# Fitting a minibinder to ribonuclease VapC

A lone tyrosine is the only aromatic residue at this site on ribonuclease VapC from Cytophagales. Around it lie leucines, isoleucines and charged side chains, mostly on helices.

Target sequence: MKERLFCDTNALIRLLEGDALVSALLAEKRIYISAITEMEMQCKPNIKASERAIIRDLLSYCIIVDLTDAIKDRAIKVRLSTRLKLMDAIVGASAIEAGLPLVTADEKFSSLRGTDVIMLPQR

Starting 90-residue binder: SEEAERLIELVKEAAEEADRRRREDGDEEVDLDAAIEIWSYLIRIADLVVERGDEELVERVAEELKRISPAAAYLFKMKLYRAIQRRARQ

Folding the sequences together gives this model.
């Protein structure tokens, strides 16, 4: 059974761009993402229909964790107990509720409790 | 499979350019251009390989992509699986 990991938006982008360290870490893993990342991947300004289709195809290889009531409740607690802004708190809460380690380069997640944080080095 | 080799080279070039930008500019903004470009090439490579139906080409393409990144090779194989399944249902 393949290992399951939760990625924030930047970690997913680095993987797709072929970053060697991120590729070695995440290759052949089951990739989970939040509803926030699903939306952020589609927020390219002036996105063309063809580009949106490419992004949707890419996202179909990820397991997307929906913004459930449980995740909303968790995100509020995370927001109030950390310096994370609400969107990042939702990402963290999604990983916590999925029971999965969160892969991120954003040091603000180092304060997240409730799951392991796998910190990527800054570039 | 001259077209597949050109697409693989384009993947390599896009990945190298993305890496250069991250070193020069950092990660201040989400930038999807390289990811979209690379994924579009992987889609086209997978489609060409399925049309050819050549198992040796599949393995050679996967090996060349692995030299660029293990993730690119894995994503290519996952994309290939879906293309084969879609074709079989038709």
């Amino acid at each position: 059974m393949k290992e399951r990991l939760f990625c924030d938006t930047n970690a997913l982008i680095r993987l797709l761009e072929g970053d060697a360290l991120v590729s070695a870490l995440l290759a052949e893993k089951r990739i989970y993402i939040s509803a926030i990342t699903e939306m952020e991947m589609q927020c390219k300004p002036n996105i063309k229909a063809s580009e949106r289709a490419i992004i949707r195809d890419l996202l179909s290889y990820c397991i997307i964790v929906d913004l459930t009531d449980a995740i909303k409740d968790r995100a509020i607690k995370v927001r109030l107990s950390t310096r994370l802004k609400l969107m990042d708190a939702i990402v963290g809460a999604s990983a916590i509720e999925a029971g999965l380690p969160l892969v991120t380069a954003d040091e603000k997640f180092s304060s997240l409790r409730g799951t392991d944080v796998i910190m990527l080095p800054q570039r | 499979s001259e077209e597949a080799e050109r697409l693989i080279e384009l993947v390599k070039e896009a990945a190298e350019e993305a890496d250069r930008r991250r070193r020069e500019d950092g990660d201040e903004e989400v930038d999807l251009d390289a990811a979209i470009e690379i994924w579009s090439y992987l889609i086209r490579i997978a489609d060409l390989v399925v049309e050819r139906g050549d198992e040796e080409l599949v393995e050679r393409v996967a090996e060349e992509l692995k030299r660029i990144s293990p993730a690119a090779a894995y994503l290519f194989k996952m994309k290939l699986y879906r293309a084969i399944q879609r074709r079989a249902r038709q």

All structures and changes in binding described here are predictions rather than measurements. Replacements are always in the binder, and each mutant is compared with the working design, the best so far.

## D31I

What does isoleucine do at loop position 31? Computed binding holds level, and D31 stays. The aspartate grazes the target's I13 and E17, whereas isoleucine rests against both. Binder D27 loses its salt bridge to target R14, which may offset that gain.

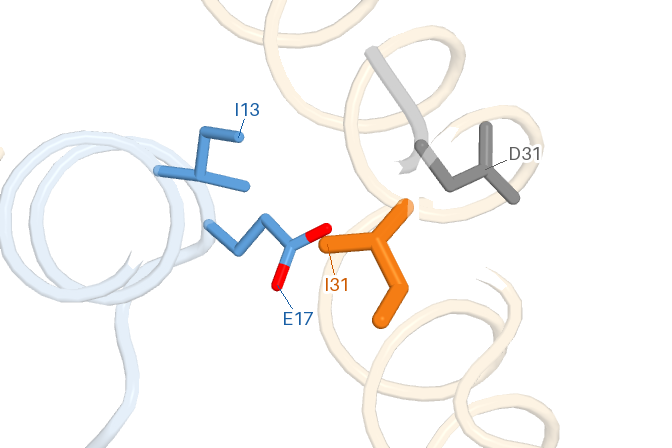
D31I beside target I13 and E17, with the old side chain gray, the new one orange and target residues blue. In every panel, a dashed line is a polar contact in that particular model; only those that persist from model to model count as bonds in the text.

## D31F

How does phenylalanine fare there? Computed binding goes down. Despite its size, the ring only skims target I13 and E17, so little seems to compensate when binder D27 again loses its salt bridge.

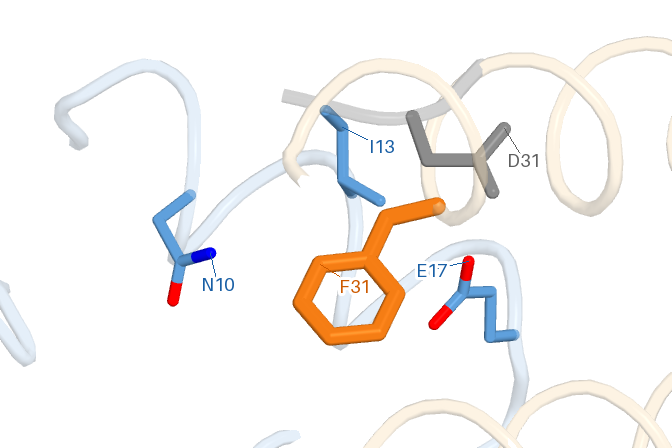
D31F with target N10, I13 and E17.

## D27K+W39V

What follows from a reversed loop charge and a smaller residue on helix 2? Computed binding drops. Lysine gives up the salt bridge to target R14. Tryptophan lies against target I54, D57, L58 and Y61 and hydrogen-bonds to D57, while valine reaches only I54. Either loss could be responsible.

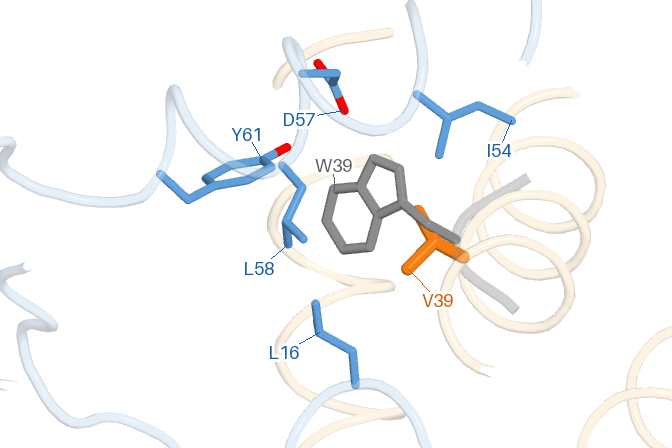
W39V with target L16, I54, D57, L58 and Y61.

## R22K+A35S

What about lysine on helix 1 with serine on helix 2? Computed binding goes down sharply, and no reliable pose emerges. Beforehand, binder R22 bridges to target E17 and D19, and binder A35 touches target L16. Poorer charge pairing or a hydroxyl beside leucine might be the cause.

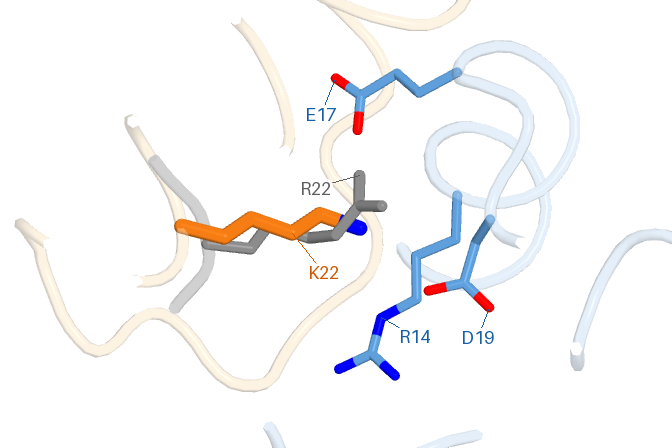
R22K, laid onto the earlier design's pose, with target R14, E17 and D19.

## D33L

Does it matter whether position 33, early in helix 2, is charged? Computed binding falls steeply with leucine. It still touches target K44 but cannot form aspartate's salt bridge. Binder D27 also loses target R14, and binder I36 loses K44, so the damage may extend beyond the missing charge.

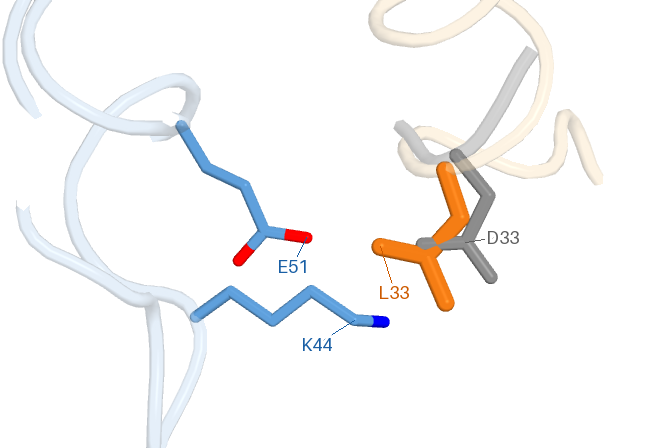
D33L with target K44 and E51.

## L42I

What comes of moving a side-chain branch in helix 2? Computed binding goes up, and L42I enters the working design. Neither residue touches the target steadily, and binder I36 slips off target K44. The contacts do not explain the gain.

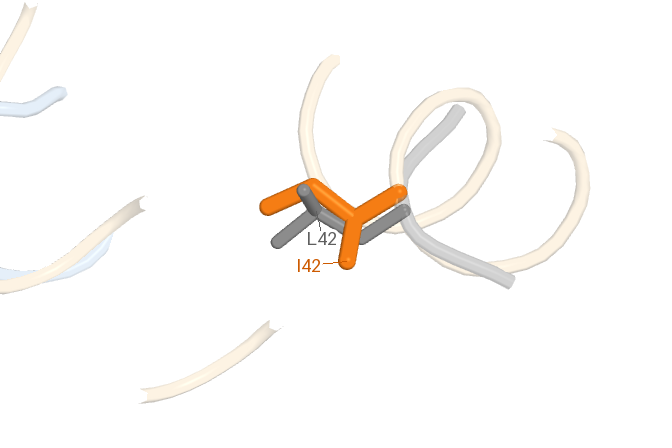
L42I, with no target residue near enough to draw.

## K79R

How does arginine compare with lysine on helix 4? Computed binding rises, and K79R is kept. Both form a salt bridge with target D57, but arginine also lies against target Y61, a contact lysine makes in the starting design but lacks after L42I. Its flat guanidinium group plausibly suits the ring.

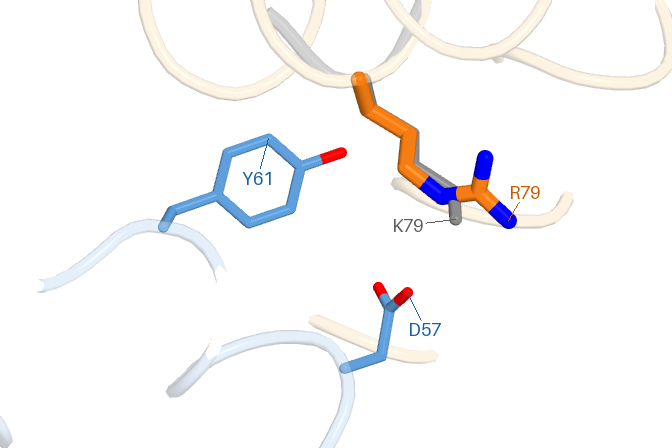
K79R with target D57 and Y61.

## A18R

What does arginine do in place of a helix 1 alanine? Computed binding goes down. Alanine touches target E17, and arginine adds a salt bridge to it, but binder R22 loses its own bridge to E17. The arginines may be competing for the same partner.

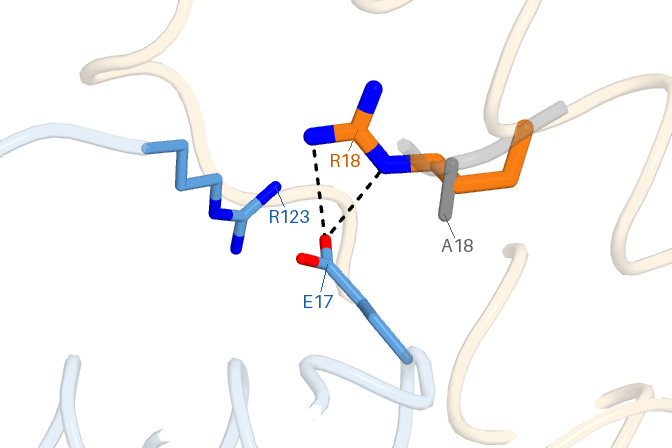
A18R with target E17 and R123.

## I36R

And arginine on helix 2? Computed binding goes far down. Like isoleucine, it touches target E51, I54 and I55, and it adds a salt bridge to E51. However, its charge sits near target K44 and hydrophobic side chains, probably costing more than the bridge returns.

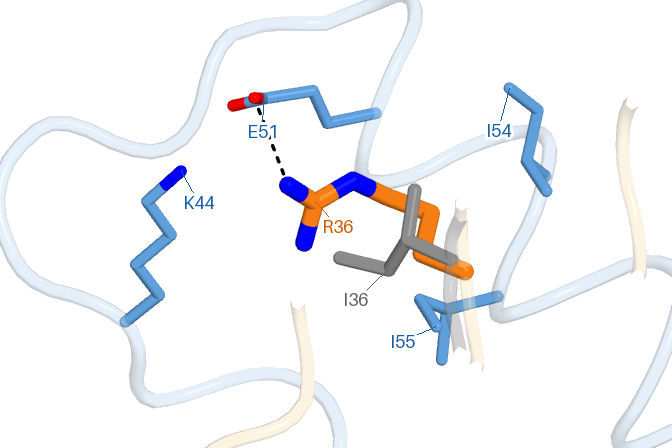
I36R with target K44, E51, I54 and I55.

## D31I with L42I+K79R in place

Does the loop isoleucine behave differently now? Computed binding is again about unchanged, so D31 remains. Closer contact with target I13 and E17 comes as binder V30 loses I13 and binder A34 loses E17, apparently an even trade.

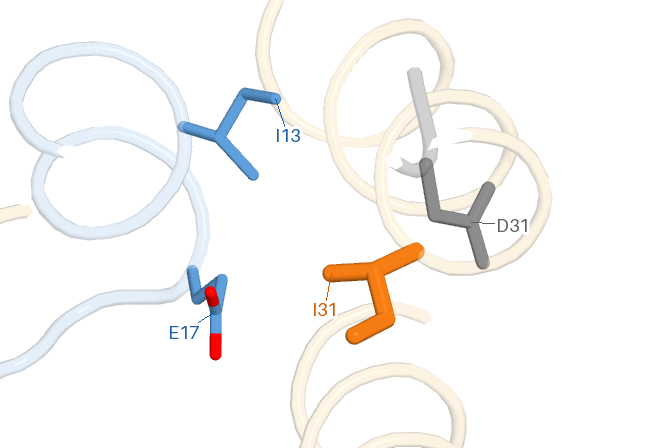
D31I with target I13 and E17.

## W39I+R82M

What happens with aliphatic replacements on helices 2 and 4? Computed binding plunges, leaving no trustworthy pose. In the working design, both original residues touch target Y61, with W39 hydrogen-bonding to target D57 and R82 to target S60. The new side chains cannot donate those bonds, though their separate effects are unknown.

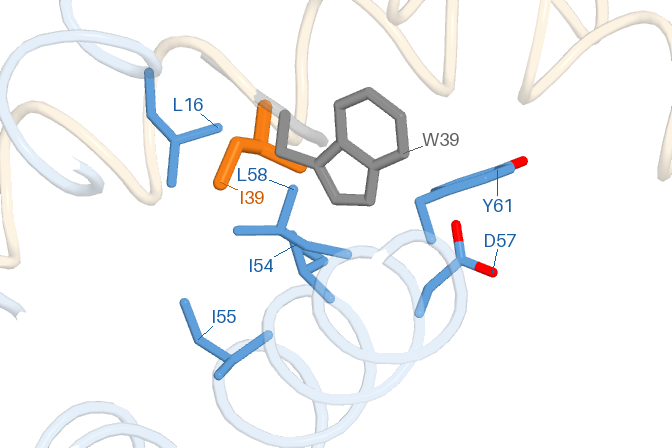
W39I with target L16, I54, I55, D57, L58 and Y61.

## S40G+A72Y

What if helix 2 loses a side chain while helix 4 gains a ring? Computed binding goes up greatly, and both replacements join the working design. Alanine has no lasting target contact, whereas tyrosine lies against target E17 and G18 and hydrogen-bonds to the backbone of L16, E17 and G18. Glycine only brushes target I54, where serine was in firm contact.

The pose shifts too: binder A18, A34 and I38 leave target E17, and the backbone of binder D31 bonds to it. Tyrosine may anchor the new pose while glycine makes room, but neither is tested alone.

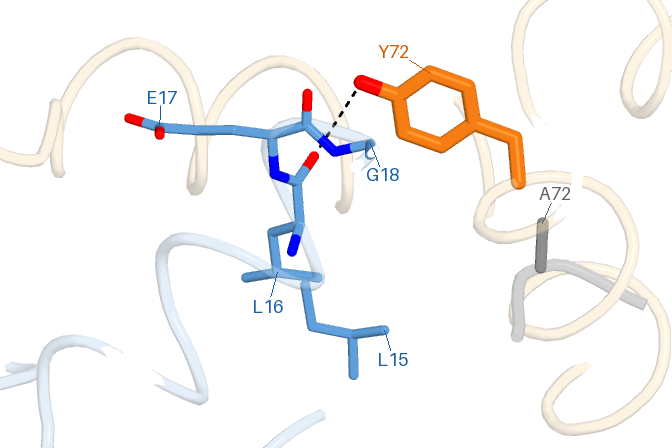
A72Y with target L15, L16, E17 and G18.

## R67E

What does reversing a charge on helix 3 do? Computed binding stays about the same, and R67 is retained. Neither side chain has a steady target partner, which probably explains the indifference.

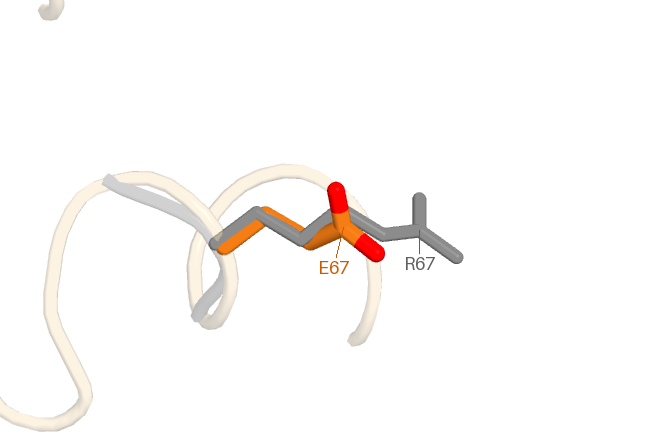
R67E, with no target residue within drawing range.

## D33S

How does serine fare at position 33? Computed binding holds steady, and D33 stays. Serine scarcely reaches target K44 and loses the salt bridge, while binder D27 gains one with target R123. The K44 bridge thus looks dispensable here. Leucine's earlier penalty may reflect its bulk or hydrophobicity, although the pose has since changed.

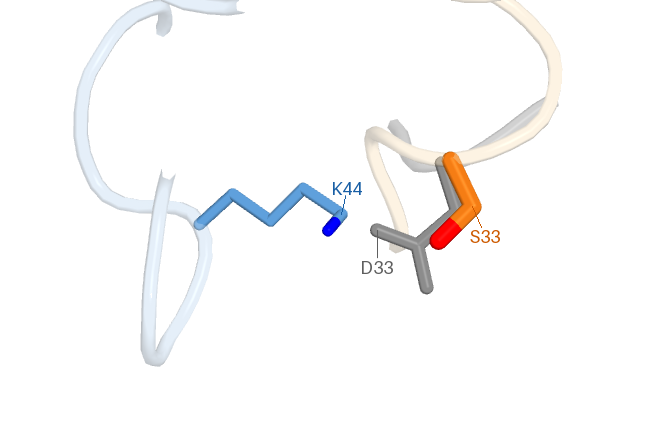
D33S with target K44.

## A71Q+Y72F

What do neighboring glutamine and phenylalanine do on helix 4? Computed binding goes down heavily. Phenylalanine still touches target E17 and G18, but without the hydroxyl its bonds to the target backbone vanish. Position 71 meanwhile trades target G18 for L15. The lost bonds are a likely cause, though glutamine's bulk may contribute.

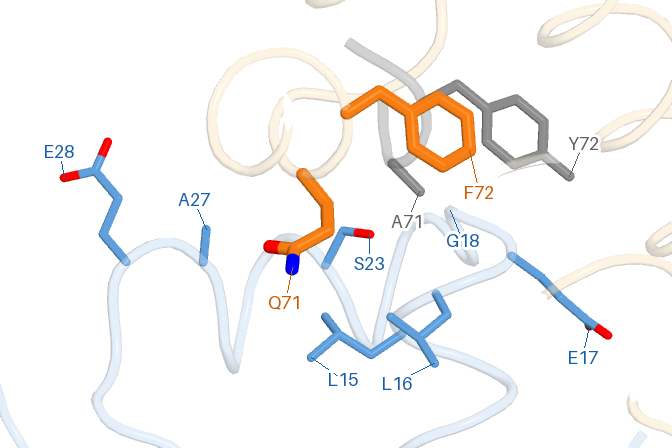
A71Q+Y72F with target residues including L15, L16, E17 and G18.

## R22M

What is the effect of methionine on helix 1? Computed binding is essentially unmoved, and R22 stays. In the shifted pose, arginine touches the like-charged target R123. Methionine keeps that contact without the charge, suggesting that the repulsion is minor.

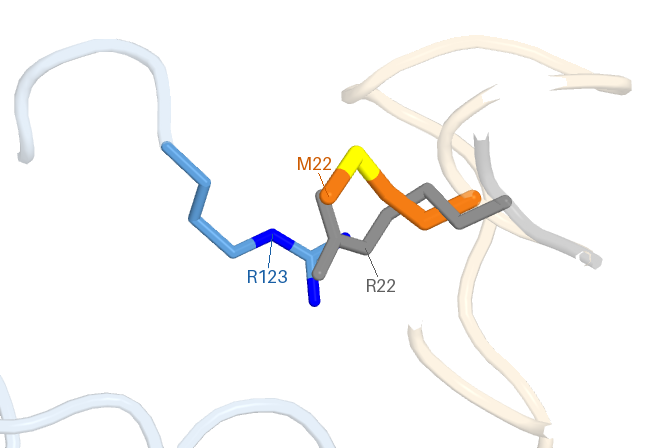
R22M with target R123.

## R79M

And the same replacement on helix 4? Computed binding declines. Arginine forms a salt bridge with target D57, whereas methionine merely grazes target Y61. Together with the lysine comparison, this suggests that both charge and shape matter here.

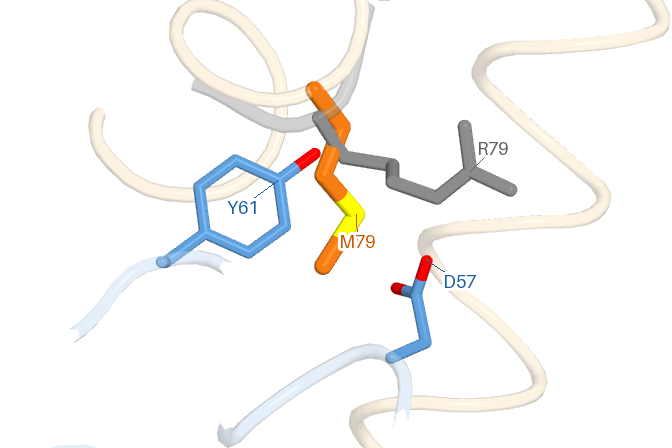
R79M with target D57 and Y61.

## W39F+R82V

What results from a smaller ring on helix 2 and valine on helix 4? Computed binding goes down. Phenylalanine keeps target L16, I54 and L58 and adds D57, but loses Y61 and tryptophan's hydrogen bond to the I54 backbone. Valine keeps target Y61 but loses arginine's bond to S60. The retained ring may explain why the drop is milder than with W39I+R82M, but W39V also gives a milder drop without one, so that comparison settles little.

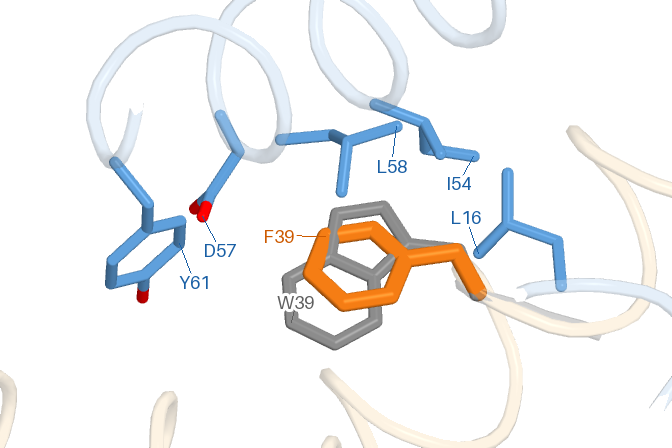
W39F with target L16, I54, D57, L58 and Y61.

## S40G+L42I+A72Y+K79R

The best design overall carries these four replacements. Its computed binding is far above that of the start, and its interface is predicted with confidence.

Final sequence: SEEAERLIELVKEAAEEADRRRREDGDEEVDLDAAIEIWGYIIRIADLVVERGDEELVERVAEELKRISPAYAYLFKMRLYRAIQRRARQ

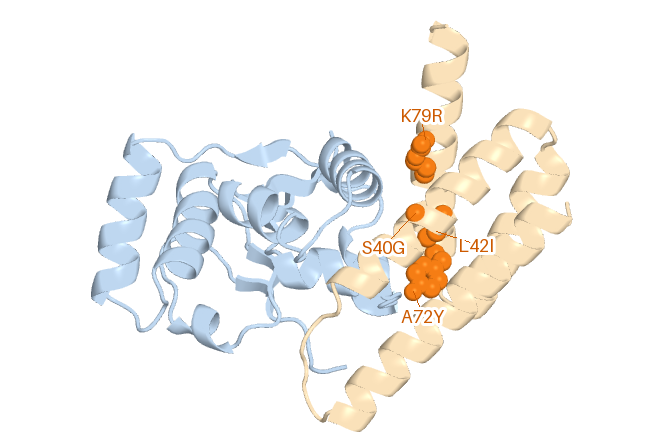
The final complex, with the target pale blue, the binder pale orange and side chains that differ from the start as orange spheres.

The predictions favor a hydrophobic face on binder helix 2: L32 against target I13 and M41, A35 against L16, I36 against I54 and I55, and tryptophan at 39 spanning L16, I54, L58 and Y61. Isoleucine is preferred to leucine at binder position 42, for reasons the contacts leave open.

On helix 4, they favor tyrosine at 72 bonding to the target backbone from L16 to G18, accompanied by glycine at 40 on helix 2. They also favor arginine at 79 facing target D57 and, on evidence from paired replacements only, arginine at 82 beside target S60 and Y61.

They disfavor arginine at binder positions 18 and 36, phenylalanine at 31, leucine at 33 and methionine at 79, as well as R22K+A35S and the combinations that shrink W39 or remove the Y72 hydroxyl.